# Antibody recognition of a YchJ-like domain

The target is a YchJ-like middle NTF2-like domain-containing protein from Campylobacterota.

Target sequence: MNPEELMRSRYEAFVKEDWNYLAKTSIHQTVEDLSHPTSIEWLKLDVIDVIEDSVEFKAYYRENGKINVLHEKSKFVKIDNIWKYLDGELFNTKIERNESCPCGSGKKFKKCCG

Starting antibody Fv, numbered sequentially along each chain: VH: QVQLVQSGAEVKKPGSSVKVSCKASGGNSLIPYISWVRQAPGQGLEWMGSIFIRKGKTNYAQKFQGRVTITADESTSTAYMELSSLRSEDTAVYYCARRQGSRFDHWGQGTLVTVSS VL: DIQMTQSPSSVSASVGDRVTITCRASQGIILSLNWYQQKPGKAPKLLIYAAFLLKSGVPSRFSGSGSGTDFTLTISSLQPEDFATYYCQQYYGTWTFGQGTKVEIK

Here is the predicted structure of the unmutated complex.
């Protein structure tokens, strides 16, 4: 499993709230730190860039009726021939008013969920 | 555009307690950790503890266990650090910082606490 | 706790010089190390995370290297604005900082 495959599997684990999988596949994350009550609906995942041991992505979600984006450049490390999530840089990214709405309606963000 | 705003400077006597506030605004609230780091005059940085605001779960450095209490009010996005049984060596600038994954990427302006008799 | 030992305690250098700061962990921490810059009267600023990843907006003259127990921060061509104290910080166990390295411009 390479870094991109691992990142995508971890995204699915977030969707399913599989905190044990997330902790097991990371160097530093614990179930206690990861688990939380949530009304988050994950909408889509866009992989922006993949470089050897890093993956940059945008994960769009709805919380309390508002759509936001989690934009992260994740770093991975191989321990005992197994890739694990190490850390990530978050960007303060805004969803542009005129881009396609992340909900999949086909409308511009400002005319749909914006 | 994460902003962390701390309460003002304090002058305290030995044996008393101090409570410093840190109000967070802006940024991504998905992982709302606030950590406390202090710096004595002319000295380095020392991590004191952290709180996960949404759950109220705390983690303290062993050195401060029993003297530090970190709390949070999720409704106001404010964390608090209370240090009791103050000594002169507790004179320091106390910072709050947002933990992003493994790193402290946004810091408050610092709160000077002076402990003198 | 994991102890972090920085060297040197201070360095005096000229603009354009290459400056190297080292950080040694008391046990292996893999790549679990950050570097911060702090100017007098200001909060620390993150430069490097995961030992070698440059934070967005940090000049490329800063670089990090190392793994395990021995780590290095390098400033390839020192600039006047790089006068500051630099701290390493491990996050493998709890969170501990090195004691700092003061960089002074001659």
């Amino acid at each position: 499993m390479n870094p991109e495959e691992l990142m995508r599997s971890r995204y699915e684990a977030f969707v399913k709230e599989d905190w044990n999988y997330l902790a097991k596949t990371s160097i530093h994350q614990t179930v206690e730190d990861l688990s939380h009550p949530t009304s988050i609906e994950w909408l889509k995942l866009d992989v922006i860039d993949v470089i050897e041991d890093s993956v940059e992505f945008k994960a769009y979600y709805r919380e309390n009726g508002k759509i936001n984006v989690l934009h992260e450049k994740s770093k991975f490390v191989k321990i005992d021939n197994i890739w694990k999530y190490l850390d990530g840089e978050l960007f303060n990214t805004k969803i542009e008013r005129n881009e396609s709405c992340p909900c999949g309606s086909g409308k511009k963000f400002k005319k749909c969920c914006g | 555009q994460v902003q962390l705003v701390q309460s003002g400077a304090e002058v305290k006597k030995p044996g008393s307690s101090v409570k410093v506030s840190c109000k967070a605004s802006g940024g991504n609230s998905l992982i709302p950790y606030i950590s406390w780091v202090r710096q004595a005059p002319g000295q380095g940085l020392e991590w004191m503890g952290s709180i996960f605001i949404r759950k109220g779960k705390t983690n303290y450095a062993q050195k401060f266990q029993g003297r530090v209490t970190i709390t949070a009010d999720e409704s106001t996005s404010t964390a608090y650090m209370e240090l009791s049984s103050l000594r002169s060596e507790d004179t320091a600038v106390y910072y709050c910082a947002r933990r992003q994954g493994s790193r402290f990427d946004h810091w408050g302006q610092g709160t000077l606490v002076t402990v003198s008799s | 706790d994991i102890q972090m030992t920085q060297s040197p305690s201070s360095v005096s250098a000229s603009v354009g010089d290459r400056v190297t700061i080292t950080c040694r962990a008391s046990q292996g921490i893999i790549l679990s190390l950050n570097w911060y810059q702090q100017k007098p009267g200001k909060a620390p600023k993150l430069l490097i995370y995961a030992a070698f990843l440059l934070k967005s907006g940090v000049p490329s003259r800063f670089s990090g290297s190392g793994s395990g127990t021995d780590f290095t921060l390098t400033i390839s061509s020192l600039q006047p604005e790089d006068f500051a104290t630099y701290y390493c910080q491990q996050y493998y166990g709890t969170w501990t900082f090195g004691q700092g390295t003061k960089v002074e411009i001659k």

All structures and outcomes here are computed predictions, untested by experiment.

## Heavy-chain CDR3 and the target strand around D87

In the first round, heavy-chain R103K yields a binder predicted to be tighter. The starting design has no reliable placement on the target, whereas K103 forms a salt bridge with target D87 and a hydrogen bond to the backbone of target G88. Both side chains are positive, so the gain may reflect a better fit for lysine's compact tip. This design becomes the incumbent, the best so far and the basis for further replacements.

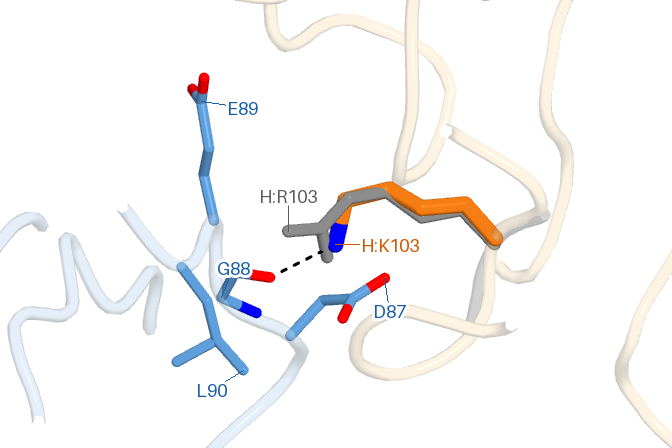
Heavy-chain R103K beside target D87, G88 and E89, with the old side chain gray, the new one orange and target residues blue. Here and below, any dashes link polar atoms that lie close in one sampled model; some don't hold up in repeat predictions, and the text doesn't count them.

With heavy-chain Q100E and light-chain F52Y, predicted affinity holds steady, and the incumbent stays. E100 still rests against target L90 but loses glutamine's hydrogen bond to its backbone. Y52 forms hydrogen bonds to target D53 and K75, where phenylalanine had no lasting contact. Loss and gain may cancel.

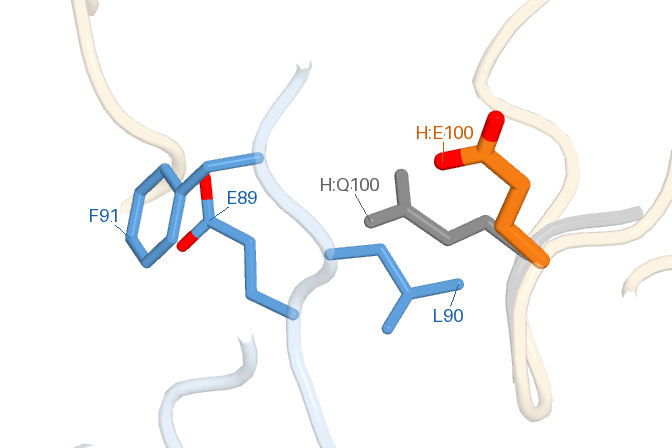
Heavy-chain Q100E near target E89, L90 and F91.

If you make heavy-chain Q100D and S102N, predicted binding goes down. Q100 had held target L90, and the backbone of S102 had bonded to target D87. The variant cannot be placed reliably, so the cause is uncertain, though a short, negative aspartate may suit this acidic strand poorly.

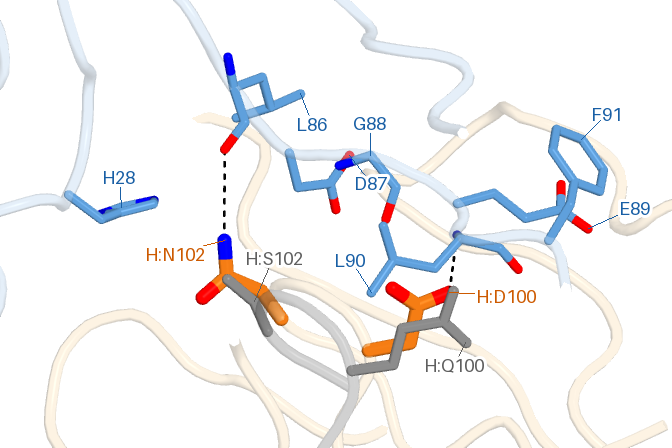
Heavy-chain Q100D and S102N along target L86 to F91.

Grafting light-chain Y49L and S56V onto the incumbent loosens its predicted grip. Framework residue Y49 had lain against target D87, while S56 had bonded to target E89 through both backbone and side chain. No dependable complex emerges, but valine cannot supply serine's hydroxyl, nor leucine tyrosine's flat face.

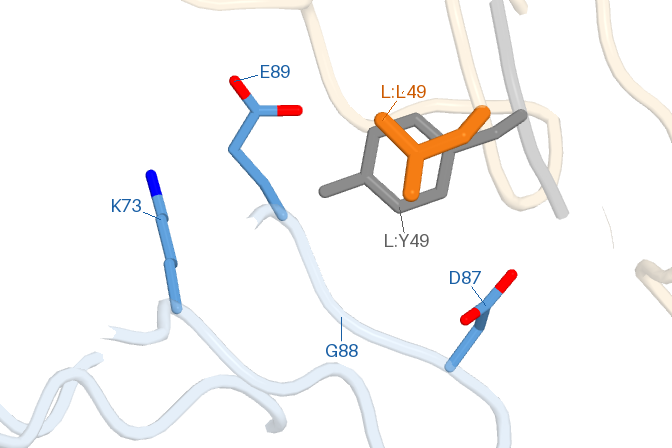
Light-chain Y49L near target D87, G88 and E89.

If heavy-chain G101Y is made, binding is expected to be better. Glycine only grazed target D87. Tyrosine forms a hydrogen bond to target E72 and lies across E72, G88 and L90, apparently filling vacant space with a ring that also offers a polar group. It is carried forward.

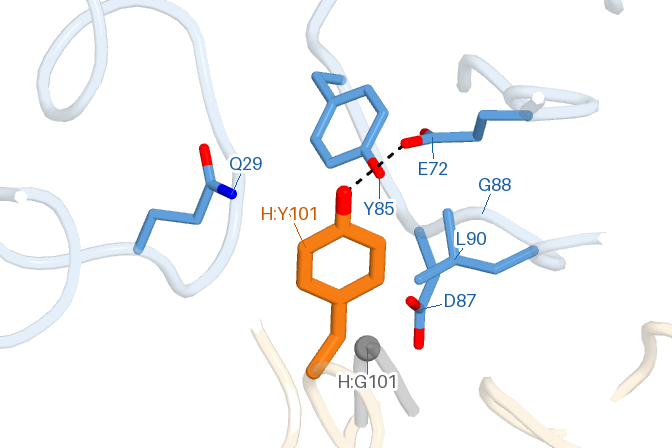
Heavy-chain G101Y among target E72, G88 and L90.

## The CDR1 loops and neighboring contacts

The next round pairs heavy-chain I31F with light-chain L31Y, and the prediction is tighter binding. Heavy-chain F31 settles against target H36, where isoleucine had merely brushed target L70. Light-chain Y31 extends leucine's contact with target L86 to V77. Light-chain I30 also meets target I27, while heavy-chain Y101 leaves target G88. Either ring's longer reach could explain the gain, and both are kept.

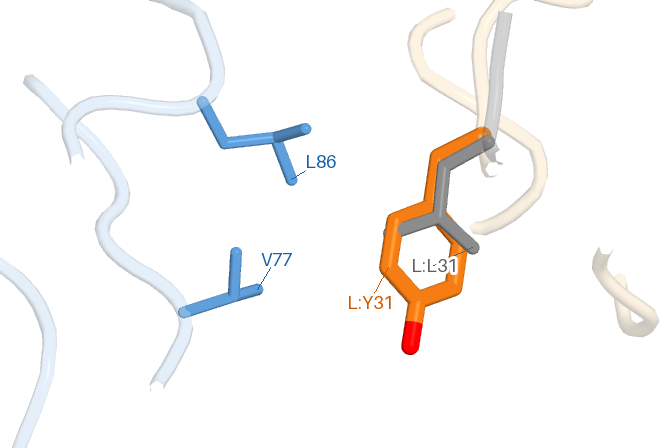
Light-chain L31Y beside target V77 and L86.

Light-chain I30M yields a binder predicted to match the incumbent, which stays. Methionine touches target I27 just as isoleucine does, suggesting that either nonpolar side chain serves. A new hydrogen bond from heavy-chain Y33 to the backbone of target D33 brings no evident benefit.

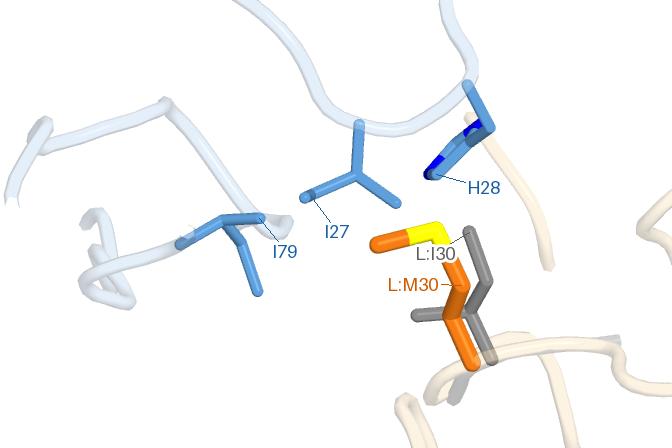
Light-chain I30M near target I27, H28 and I79.

Under heavy-chain Y33W and S102G, modelled affinity is about unchanged, and neither is kept. Tyrosine skims target E32 and D33, and tryptophan skims only D33, so the larger ring finds little to hold. Glycine gives up serine's hydrogen bond to target D87, which therefore seems dispensable.

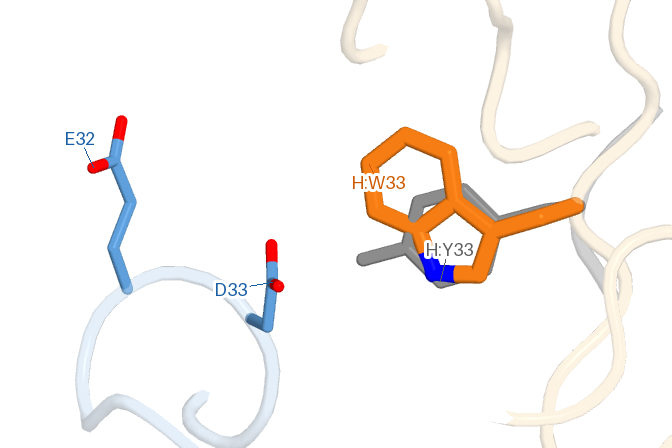
Heavy-chain Y33W beside target E32 and D33.

## Light-chain CDR2 and the surrounding loops

If you make heavy-chain S102T and light-chain Y49K, predicted binding drops steeply. T102 leans on target H28 instead of bonding to D87. K49 trades tyrosine's contact with target D87 and G88 for a salt bridge to E89, and light-chain S56 loses a hydrogen bond to that glutamate. Lysine may displace a useful partner while removing a useful ring, although threonine could share the blame.

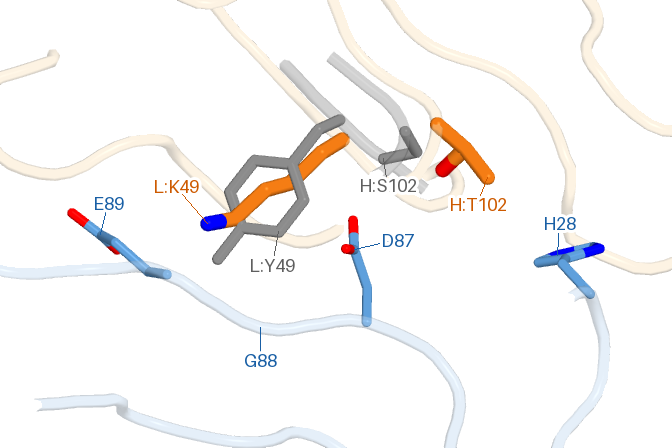
Light-chain Y49K and heavy-chain S102T near target H28, D87, G88 and E89.

Introducing heavy-chain R54L and light-chain L53K greatly weakens the predicted grip, leaving no trustworthy placement. R54 had rested on target P37 and formed a salt bridge with E63, which leucine cannot do. L53 had lain against target K75, where another lysine would bring like charges together. Either change could be costly.

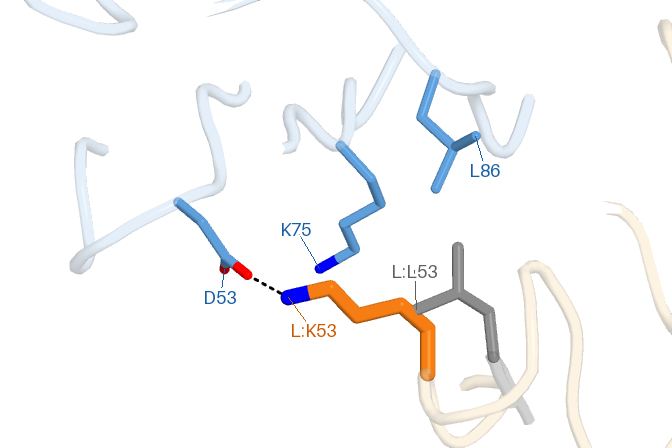
Light-chain L53K near target D53, K75 and L86.

With light-chain S32G and F52Y, binding is expected to improve, and both enter the incumbent. Glycine surrenders serine's hydrogen bond to target H28, but the backbone of light-chain I30 picks one up. Y52 covers target L86 as phenylalanine did. Elsewhere, heavy-chain F52 meets target H36 and heavy-chain S102 releases target D87. Glycine may let its loop settle differently, but F52Y's earlier neutral showing also came in a pair, so the credit cannot be assigned.

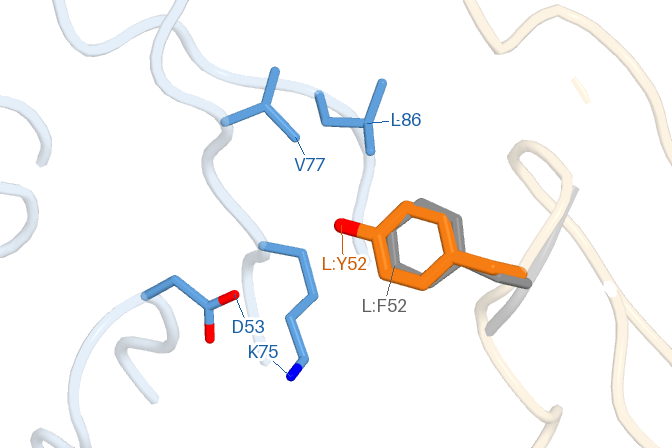
Light-chain F52Y near target K75, V77 and L86.

## The CDR3 loops, target E72 and target H28

Next comes heavy-chain Y101H, predicted to be indistinguishable from the incumbent. Histidine preserves the hydrogen bond to target E72 and the contact with L90, adds a bond to Y85 and touches G88. Heavy-chain K57 also gains a salt bridge to target D33. The extra contacts bring no net gain, suggesting that either polar ring suffices. Tyrosine stays.

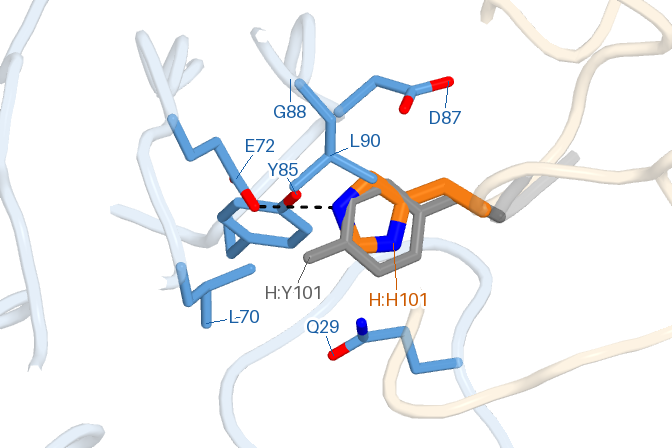
Heavy-chain Y101H among target E72, Y85, G88 and L90.

Heavy-chain F52S and light-chain Y91R together yield a binder predicted to be tighter, and both are kept. S52 abandons phenylalanine's contact with target H36, while R91 lies against target H28 as tyrosine did. The gains appear nearby: heavy-chain Y33 meets target D33, light-chain Y92 bonds to target H28, and heavy-chain K55 takes over from K57 in pairing with target E32. Light-chain I30 leaves target I27. Reduced bulk or added positive charge may help the loops settle, but this round cannot separate the two.

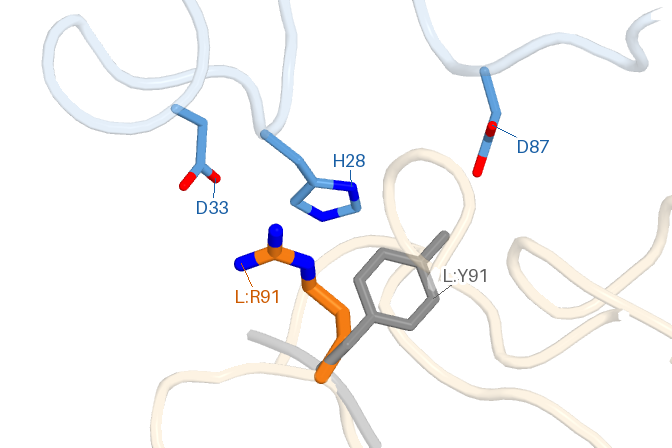
Light-chain Y91R near target H28, D33 and D87.

## Light-chain CDR1 and the target surface from H28 to L86

When heavy-chain S102D and light-chain Y31I are made, predicted affinity falls. Serine had only light contact with target H28 and D87, whereas aspartate bonds to H28 but puts a negative charge near D87. I31 keeps target L86 and loses V77. Among other shifts, light-chain K55 loses its salt bridge to target E89. Repulsion and shorter reach are both plausible causes.

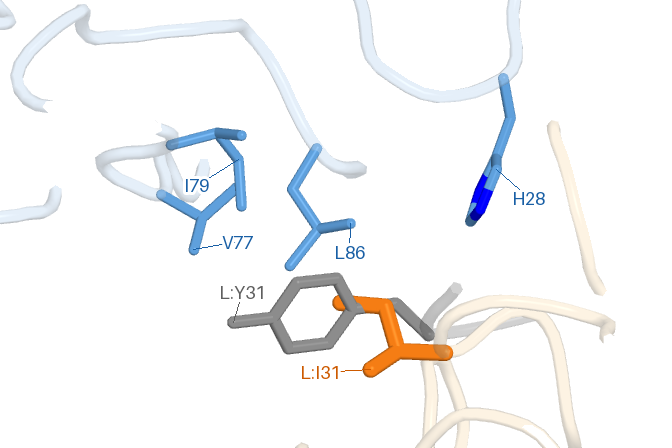
Light-chain Y31I near target V77 and L86.

If you make light-chain Y31V alone, predicted binding goes down. Valine scarcely reaches target H28 and L86, whereas tyrosine covered V77 and L86. Light-chain I30 and Y92 also lose their hydrogen bonds to target H28, and new contacts elsewhere do not compensate. This isolated replacement supports the inference that the large ring matters here.

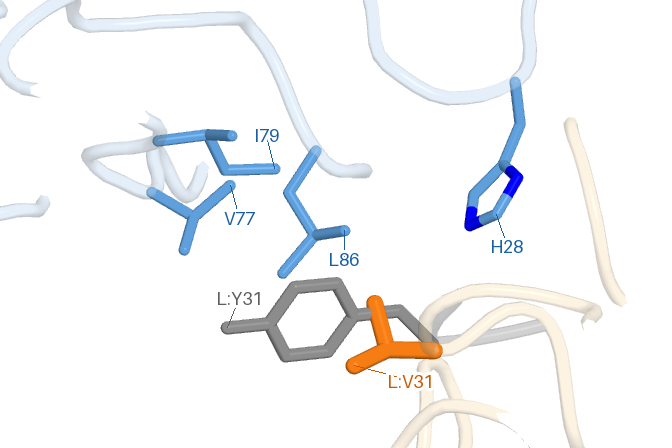
Light-chain Y31V near target H28, V77 and L86.

Grafting light-chain I30T and Y49N onto the incumbent loosens its modelled grip. T30 bonds to target H28, as isoleucine's backbone did, and N49 replaces ring contact with a hydrogen bond to target D87. Further bonds form, but light-chain K55 releases target E89 and light-chain Y92 loses its bond to target H28. Small polar side chains seem not to repay the lost packing.

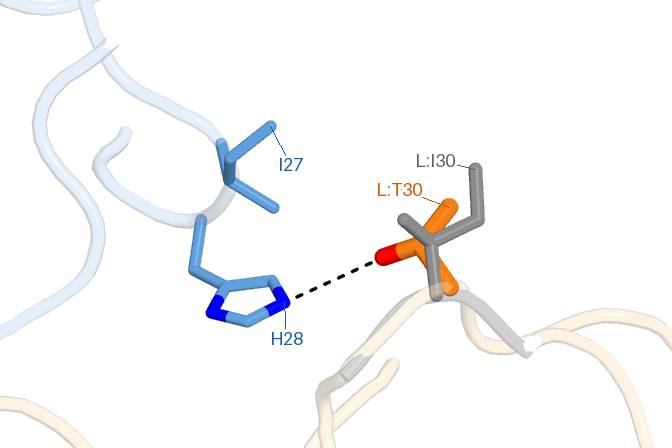
Light-chain I30T beside target I27 and H28.

## The assembled interface

The best design is the one from round 13. It carries heavy-chain I31F, F52S, G101Y and R103K with light-chain L31Y, S32G, F52Y and Y91R. It is predicted to bind far better than the start, with a confidently modelled interface.

Final sequence: VH: QVQLVQSGAEVKKPGSSVKVSCKASGGNSLFPYISWVRQAPGQGLEWMGSISIRKGKTNYAQKFQGRVTITADESTSTAYMELSSLRSEDTAVYYCARRQYSKFDHWGQGTLVTVSS VL: DIQMTQSPSSVSASVGDRVTITCRASQGIIYGLNWYQQKPGKAPKLLIYAAYLLKSGVPSRFSGSGSGTDFTLTISSLQPEDFATYYCQQRYGTWTFGQGTKVEIK

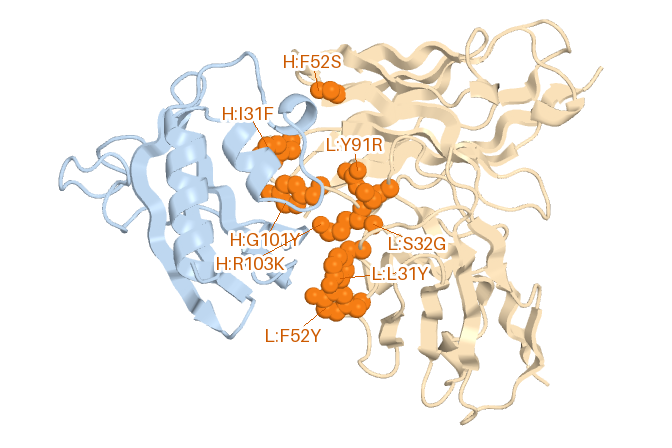
The final complex, with the target pale blue, the binder pale orange and side chains that differ from the start as orange spheres.

The predictions favor positive side chains facing the target's acidic residues: heavy-chain K103 at D87, R54 at E63, K55 at E32 and R99 at D33, and light-chain K55 at E89. Of these, only position 103 was tested alone.

They also favor well-placed rings. Heavy-chain 101 takes tyrosine or histidine to bond to target E72 and cover L90, and light-chain Y31 spans target V77 and L86. In the final model, heavy-chain L30 and F31 supply nonpolar contact, the former with target I40, W42 and Y61, the latter with target F14 and L34. Light-chain I30, R91 and Y92 surround target H28.

The predictions argue against shrinking light-chain Y31. Less directly, because the replacements came in pairs, they argue against removing light-chain Y49 or heavy-chain R54, placing aspartate near target D87, or setting lysine against target K75. A new hydrogen bond or salt bridge does not by itself ensure better predicted binding, particularly when it costs an existing ring contact.